A tryptophan set in a helix is the most distinctive residue of the site considered here, on an OmpA-like domain-containing protein from Neoroseomonas lacus. The binder is an antibody Fv. Its structures and binding outcomes are all computed, with no affinity measurement behind them.

Target sequence: MAPAQMGRVDVIGHIDGAEVQRGLSIVGEQRARAVAEWLIAAGISRGLVRLCPVNVRDMLVPTPPGVAEPWNRWTEVVRQ

Starting antibody: VH: QVQLKESGPGLVAPSQSLSITCTVSGFSLSFQIVNWVRQPPGKGLEWLGMINPDGDTEYNSALKSRLSISKDNSKSQVFLKMNSLHTDDTARYYCARSQRARMKYWGQGTTLTVSS VL: DIQMTQSPASLSASVGETVTITCRASGNINDALAWYQQKQGKSPQLLVYYADDLADGVPSRFSGSGSGTQYSLKINSLQPEDFGSYYCQHRFSRPITFGGGTKLEIK

Predicted starting complex, target first:
Amino acid sequence: MAPAQMGRVDVIGHIDGAEVQRGLSIVGEQRARAVAEWLIAAGISRGLVRLCPVNVRDMLVPTPPGVAEPWNRWTEVVRQ
Amino acid sequence: QVQLKESGPGLVAPSQSLSITCTVSGFSLSFQIVNWVRQPPGKGLEWLGMINPDGDTEYNSALKSRLSISKDNSKSQVFLKMNSLHTDDTARYYCARSQRARMKYWGQGTTLTVSS
Amino acid sequence: DIQMTQSPASLSASVGETVTITCRASGNINDALAWYQQKQGKSPQLLVYYADDLADGVPSRFSGSGSGTQYSLKINSLQPEDFGSYYCQHRFSRPITFGGGTKLEIK
């Protein structure tokens, strides 16, 4: 048995500073959940899929509150 | 294992076009951003551009008119095209994947020489 | 565009010494700065991200610091494997840019 081959799958719903300022961090979670459900439907075990909280240090182009950046509005999937 | 590998023509004449392919494995281009970076001999790193999961691109401002980045998700390939080559375009060309905004995974790079 | 000025351009030091490499940004980059090491003939490797976070597997003798427009990479107790080139990079705005590099030679 080689369970280490199937690592955890982290799903990160990134947001930008405009979304942060408007209190729309839920949009990041919604992005991540949609992709996570798709992965589970495609056969990834639900127990291996983790929704990760947003983090400014993980933003591609960190923007201050109020600043829109379309390149931060995406879902990242990371296999561990 | 996350891996990236660049392949290109090696030698190209001035005024011609460059096409380099980055073949990736261990991750999906549908969920990751890939960067292109070059390094002229004996000089520093120069970011060329990036492509996101949706296929949107961003380019180095000085080179934007000559660059095109595209991908084929089903083939796990990212393409860099550069037109109107100059001898100054001689460099090692890398593709690199970000993970949580860190360019952690790099290919070995492929050398392009632009010479008559 | 934000430009990165990296200094010194080259540096020679002995094993066991402590060295500091600096990057100055042309405008505030809010800690969105990374450091890379590149050994001769190899691809760059991430050392530090977001100014002060060490990447996984990077020895604790490396540390990043700074804020605003001024950032530093410090290498304590240099080892023979530390020679090579070092680059800073910002991600504060598009386009993303690298510093000019610092070549570190071990005596």
């Amino acid at each position: 048995m080689a369970p280490a081959q199937m690592g955890r799958v982290d799903v990160i719903g990134h947001i930008d500073g405009a979304e942060v300022q408007r209190g729309l961090s839920i949009v990041g979670e919604q992005r991540a959940r949609a992709v996570a459900e798709w992965l589970i439907a495609a056969g990834i075990s639900r127990g291996l899929v983790r929704l990760c909280p947003v983090n400014v240090r993980d933003m591609l182009v960190p923007t201050p509150p109020g600043v829109a950046e379309p390149w931060n509005r995406w879902t990242e999937v990371v296999r561990q | 294992q996350v891996q990236l590998k660049e392949s290109g023509p090696g030698l190209v004449a001035p005024s011609q076009s460059l096409s380099i392919t980055c073949t990736v494995s261990g991750f999906s281009l549908s969920f990751q951003i890939v960067n292109w970076v070059r390094q002229p001999p004996g000089k520093g790193l120069e970011w060329l551009g990036m492509i996101n999961p949706d296929g949107d691109t961003e380019y180095n401002s000085a080179l934007k008119s000559r660059l095109s980045i595209s991908k084929d998700n089903s083939k796990s390939q990212v393409f860099l095209k550069m037109n109107s080559l100059h001898t100054d375009d001689t460099a090692r060309y890398y593709c690199a994947r970000s993970q949580r905004a860190r360019m952690k995974y790099w290919g070995q790079g492929t050398t392009l020489t632009v010479s008559s | 565009d934000i430009q990165m000025t990296q200094s010194p351009a080259s540096l020679s030091a002995s094993v066991g010494e402590t060295v500091t490499i600096t990057c100055r940004a042309s405008g505030n980059i809010n800690d969105a700065l990374a450091w890379y090491q590149q050994k001769q003939g190899k691809s760059p490797q991430l050392l530090v991200y977001y100014a002060d976070d060490l990447a996984d597997g990077v020895p604790s003798r490396f540390s990043g610091s700074g804020s605003g427009t001024q950032y530093s990479l410090k290498i304590n107790s240099l080892q023979p494997e530390d020679f090579g080139s070092y680059y800073c990079q910002h991600r504060f705005s598009r386009p993303i840019t690298f510093g000019g590099g610092t070549k570190l030679e071990i005596k």

Numbering is sequential along each chain. Antibody residues are marked heavy or light, and unmarked residues belong to the target.

At the start, that tryptophan, W71, lies against heavy I33, M50, N52 and E58. Heavy F31 rests on V35, W38 and V77 and forms a backbone hydrogen bond with V77. Heavy R100 makes salt bridges with D10 and D58, while the light chain meets the loop from R57 to P62. Each trial edits the best design so far, called the template, and is judged against it.

Binding after heavy S98D, heavy R100Y and light Y50E is predicted to be far weaker. The variant has no reliable pose, so only its former contacts can be described. In CDR-H3, heavy R100 pairs with two aspartates and heavy S98 grazes L60 and E76, while light Y50 lies against R57. Removing a cation and adding an acid beside this acidic patch plausibly hurts, though no edit is isolated.

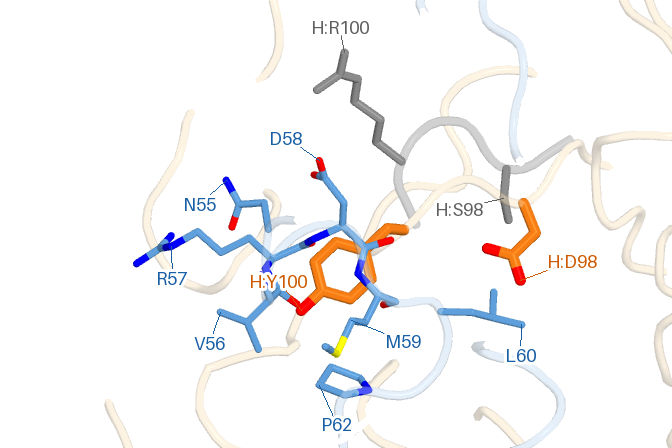
Heavy R100Y and S98D are laid onto the earlier pose near D58 and L60, with old side chains gray, new ones orange and target residues blue. The close-ups each come from a single predicted structure, whose polar contacts are dashed; a bond that most other predictions lack is treated as absent in the text.

Heavy Q32R, M50V and E58V with light F92L give a far worse predicted binder, again without a dependable pose. In the template, heavy Q32 contacts E76 and the V77 backbone, heavy M50 and E58 lie against W71, and light F92 skims V61 and P62. Two short valines may be unable to reach the tryptophan.

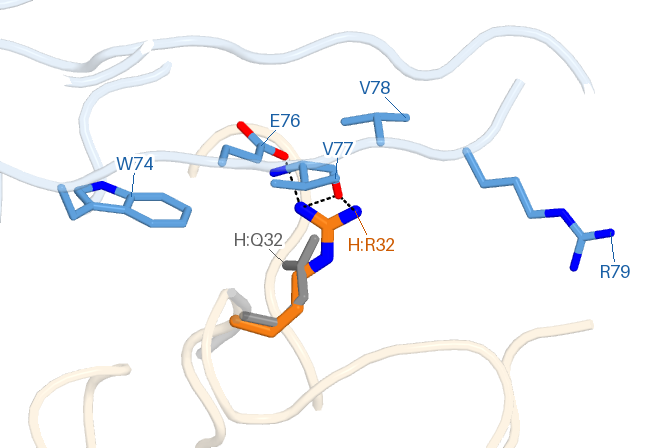
Heavy Q32R is shown with W74, E76 and V77.

The variant with heavy S98T and light A32Y gains predicted affinity and becomes the template. Heavy T98 brushes L60 and E76 as the serine did, and light Y32 in CDR-L1 keeps the contact with P62. An aromatic ring suits a proline, but the benefit could also be indirect. Heavy D56 now reaches W71 and light R91 bonds to the R57 backbone, although heavy Q32, I33 and M50 lose touch with E76, W71 and L60, respectively.

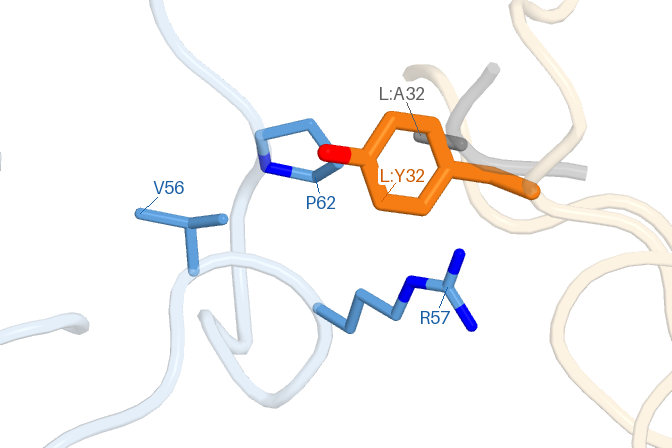
Light A32Y is shown with V56, R57 and P62.

When heavy Q32Y, R100T and A101M and light Y32W are introduced, the modelled complex is far weaker, and its pose is unresolved. Threonine cannot reproduce the salt bridge from heavy R100 to D10. The other edits add bulk beside V77, D58 and P62, so crowding may also contribute.

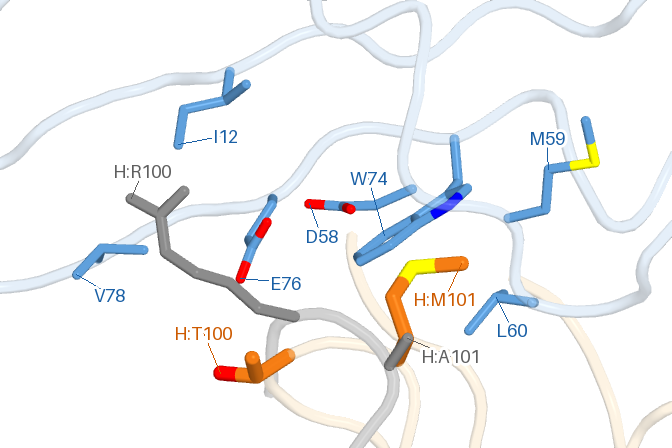
Heavy R100T and A101M are shown with I12, D58 and E76.

For heavy I33L with R102N, the prediction is weakened binding. Heavy L33 in CDR-H1 retains L60 but loses W74, suggesting that the position of the side-chain branch matters. Neutral heavy N102 gives up the salt bridge with D58 and finds no lasting partner. Either loss could be responsible.

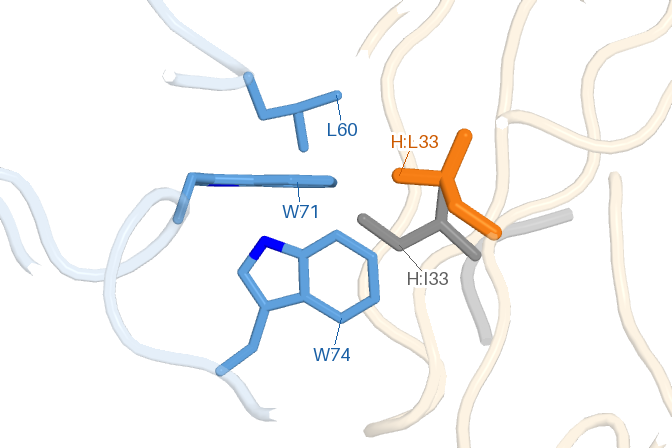
Heavy I33L is shown with L60, W71 and W74.

Binding after heavy Q32N, heavy A101G and light Y32A is predicted to be about the same, and the template stays. The shorter heavy N32 loses its hydrogen bond to V77, but heavy F31 and R97 gain bonds to that backbone. Heavy G101 trades packing on D58 for a backbone hydrogen bond. Light A32 still meets P62, so the tyrosine appears dispensable in this combination.

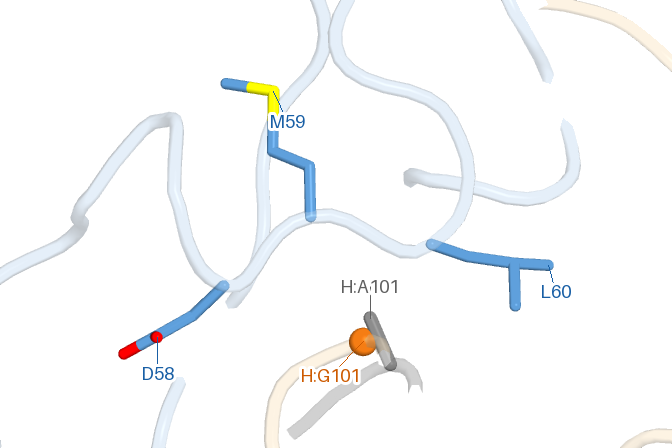
Heavy A101G is shown with D58, M59 and L60.

Heavy T57A and E58L with light A55E give a better predicted binder, and all three are carried forward. In CDR-H2, heavy L58 replaces a charged side chain against W71 with a nonpolar one, a plausible source of the gain. Heavy A57 remains peripheral, light E55 has no steady partner, and heavy M50 regains L60. Heavy R100 and R102 lose their contacts with D58, which therefore seem expendable.

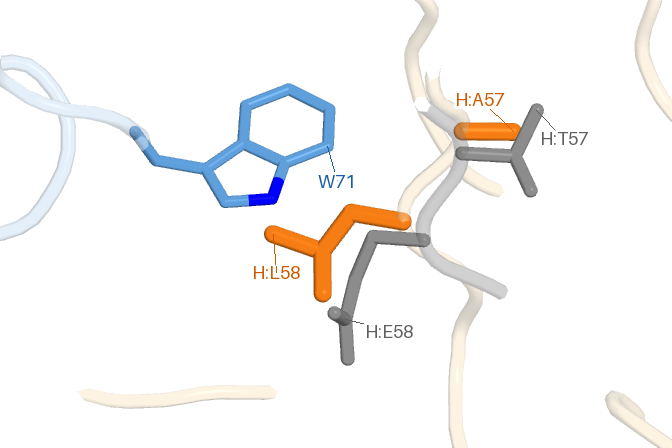
Heavy E58L and T57A are shown with W71.

The variant with heavy D54E and light F92K roughly matches the template in predicted affinity and is not kept. Neither acid at heavy 54 holds a contact with the target, and light K92 in CDR-L3 only grazes P62, as the phenylalanine did. Such marginal positions seem to tolerate change.

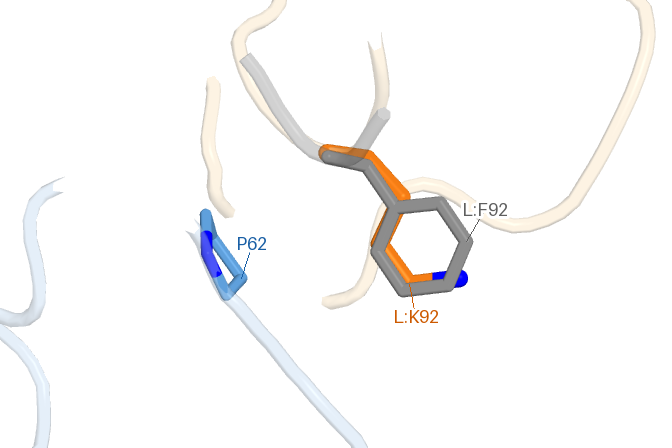
Light F92K is shown with P62.

When heavy R100K, heavy A101Y and light Y32D are introduced, the modelled complex is far weaker, with no trustworthy pose. Lysine keeps the charge but lacks the reach and flat guanidinium group of the arginine that meets D10 and I12. Tyrosine may crowd D58, and aspartate offers P62 little nonpolar surface. The damage cannot be apportioned among them.

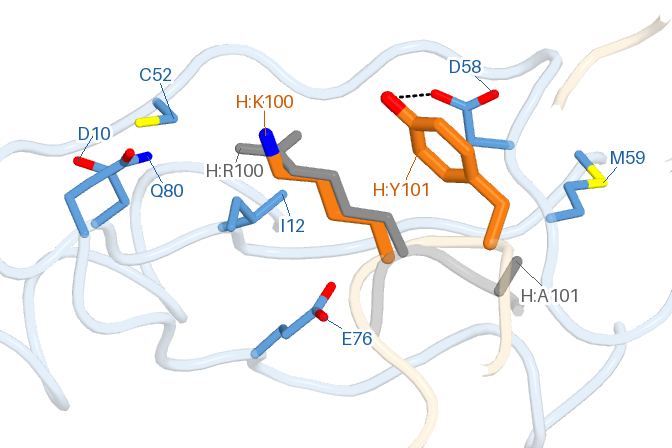
Heavy R100K and A101Y are shown with D10, I12 and D58.

For heavy Q32S, D54E and R97N with light F92K, the prediction is improved binding, and all four enter the template. Heavy E54 and light K92 made no difference as a pair, which points toward the other edits. Heavy S32 surrenders the hydrogen bond to V77 and just skims W74, while heavy N97, like the arginine, has no steady contact. The backbone bond from heavy F31 to V77 returns, perhaps because smaller side chains let the loop settle against the strand.

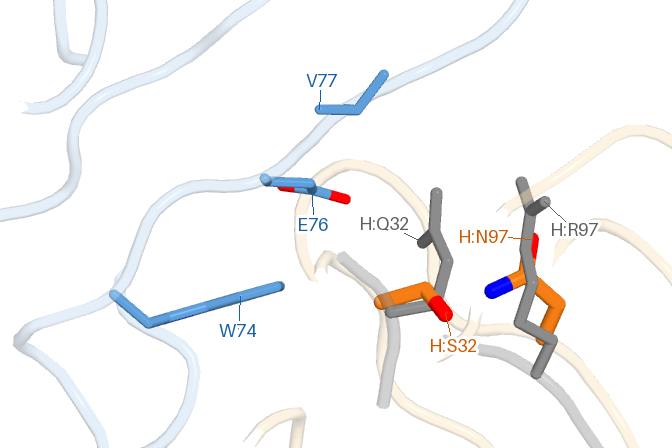
Heavy Q32S and R97N are shown with W74, E76 and V77.

Binding after heavy F31W, S32N, I33L and N52Y is predicted to be far weaker. Heavy W31 and L33 preserve their predecessors' contacts, heavy N32 bonds to the V77 backbone, and heavy Y52 adds L60, W74 and a bond to the W71 backbone. Heavy M50 loses W71, possibly displaced by the tyrosine, but the contacts do not explain so large a decline.

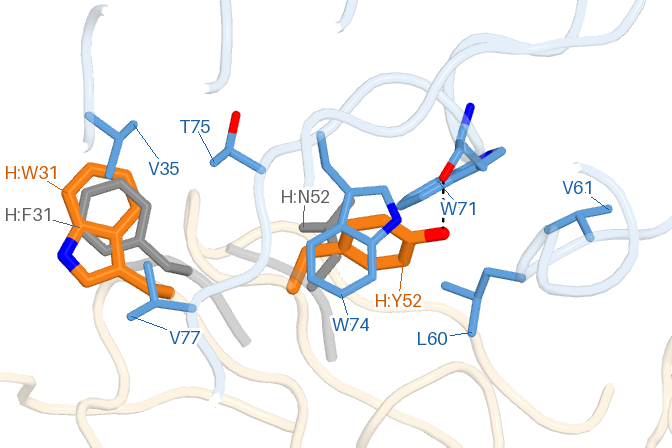
Heavy F31W and N52Y are shown with V35, W71, W74 and V77.

Heavy F31K and R100Y with light D53Q give a worse predicted binder. Heavy K31 still touches V35 and V77 but loses W38 and the backbone bond. Heavy Y100 fits this time, contacting I12 and V78 and replacing the D10 salt bridge with a hydrogen bond. Light Q53 in CDR-L2 loses the salt bridge with R57. The lost ring and ion pairs probably outweigh any relief from removing a positive charge near R50.

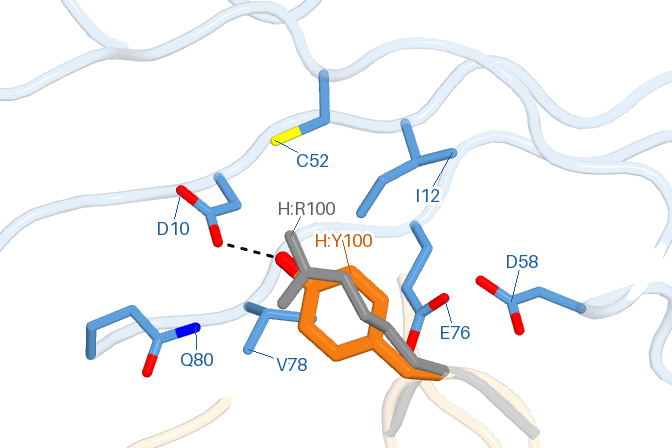
Heavy R100Y is shown with D10, I12, E76 and V78.

The variant with heavy G26Y, F31I, Q99M and R100H suffers a large loss of predicted affinity. Heavy I31 retains only its packing against V77, and the shorter heavy H100 keeps the backbone bond to E76 but reaches neither D10 nor I12. Heavy Y26 gains a backbone bond to R79 and heavy M99 settles against V78, apparently too little to compensate.

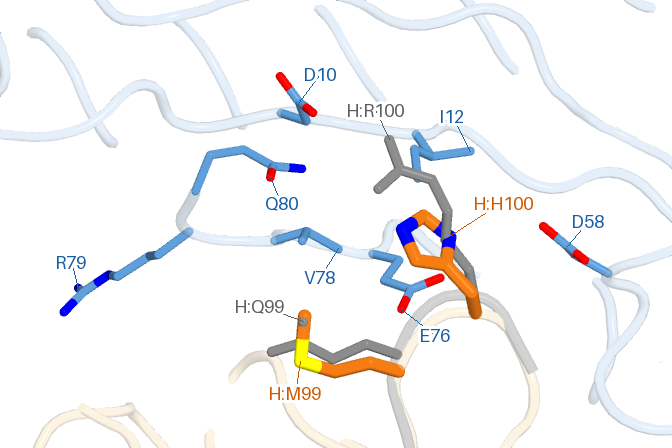
Heavy R100H and Q99M are shown with D10, I12, E76 and V78.

When heavy L58F and Q99K are introduced, the modelled complex is far weaker. Heavy F58 still lies against W71, and heavy K99 contacts V78 more firmly than the glutamine did. Heavy F31, however, loses W38. The larger ring or the new charge near R79 may shift the antibody, though the contacts leave the size of the effect unexplained.

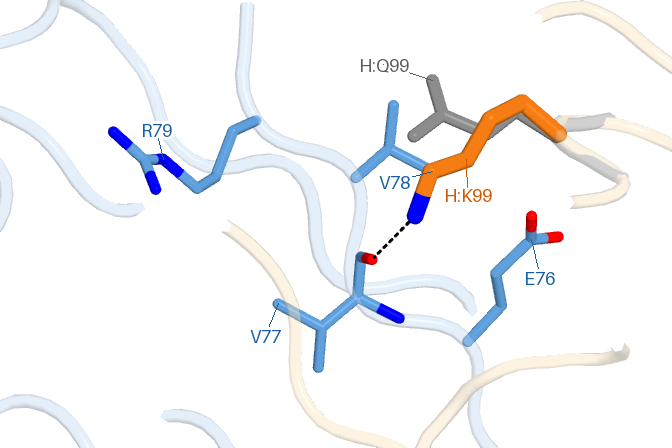
Heavy Q99K is shown with E76, V78 and R79.

For heavy S32Q with light Y49R, the prediction is weakened binding. The restored glutamine brushes V77 without recovering its hydrogen bond. In the framework, light R49 loses the tyrosine's faint contact with R57 and may be repelled by it. Heavy R100 and R102 regain D58, and heavy R102 bonds to the R57 backbone, without rescuing the variant.

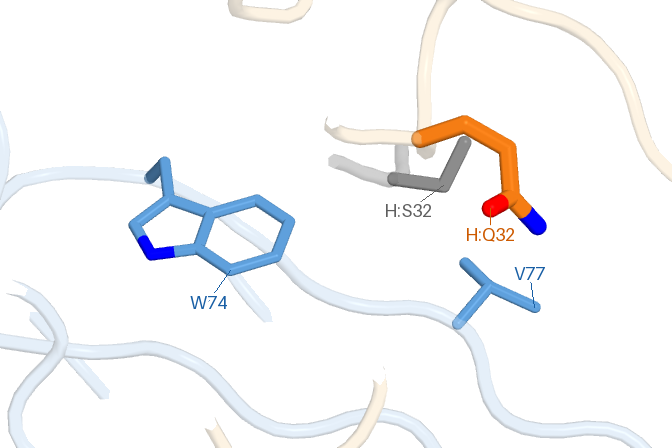
Heavy S32Q is shown with W74 and V77.

The best design carries heavy Q32S, D54E, T57A, E58L, R97N and S98T with light A32Y, A55E and F92K. It is predicted to bind far better than the starting antibody, through a confidently modelled interface.

Final antibody: VH: QVQLKESGPGLVAPSQSLSITCTVSGFSLSFSIVNWVRQPPGKGLEWLGMINPEGDALYNSALKSRLSISKDNSKSQVFLKMNSLHTDDTARYYCANTQRARMKYWGQGTTLTVSS VL: DIQMTQSPASLSASVGETVTITCRASGNINDYLAWYQQKQGKSPQLLVYYADDLEDGVPSRFSGSGSGTQYSLKINSLQPEDFGSYYCQHRKSRPITFGGGTKLEIK

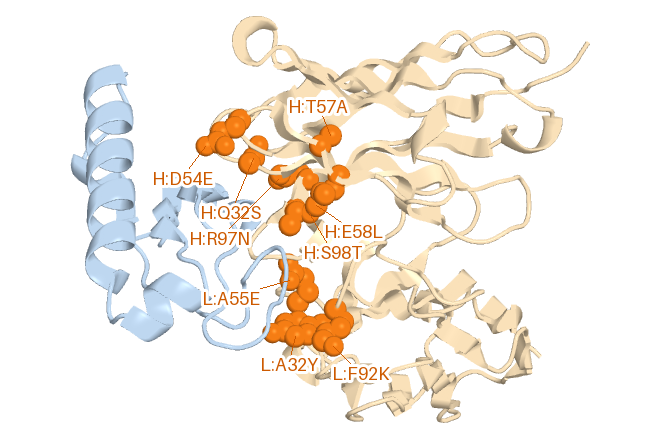
The final complex shows the target in pale blue, the antibody in pale orange and the changed side chains as orange spheres.

The predictions favor keeping phenylalanine at heavy 31, against V35, W38 and V77, and arginine at heavy 100, against D10 and I12. Every variant replacing either fares worse, although always alongside other edits. Around L60, W71 and W74, they favor moderately sized nonpolar side chains, namely heavy I33, M50 and L58, together with a small residue at heavy 32. On the light chain, Y50 and the acidic D53 complement R57, R91 bonds to the loop backbone, and either tyrosine or alanine at light 32 can meet P62.

The predictions argue against larger rings at heavy 31, 52 and 58, bulk at heavy 101, and added positive charge near R57 or R79, though these too are inferences from combined edits. Extra contacts with D58 or V78 bring no evident reward, and the favored designs are those that preserve the aromatic anchor and the salt bridge to D10 while presenting a nonpolar surface to W71.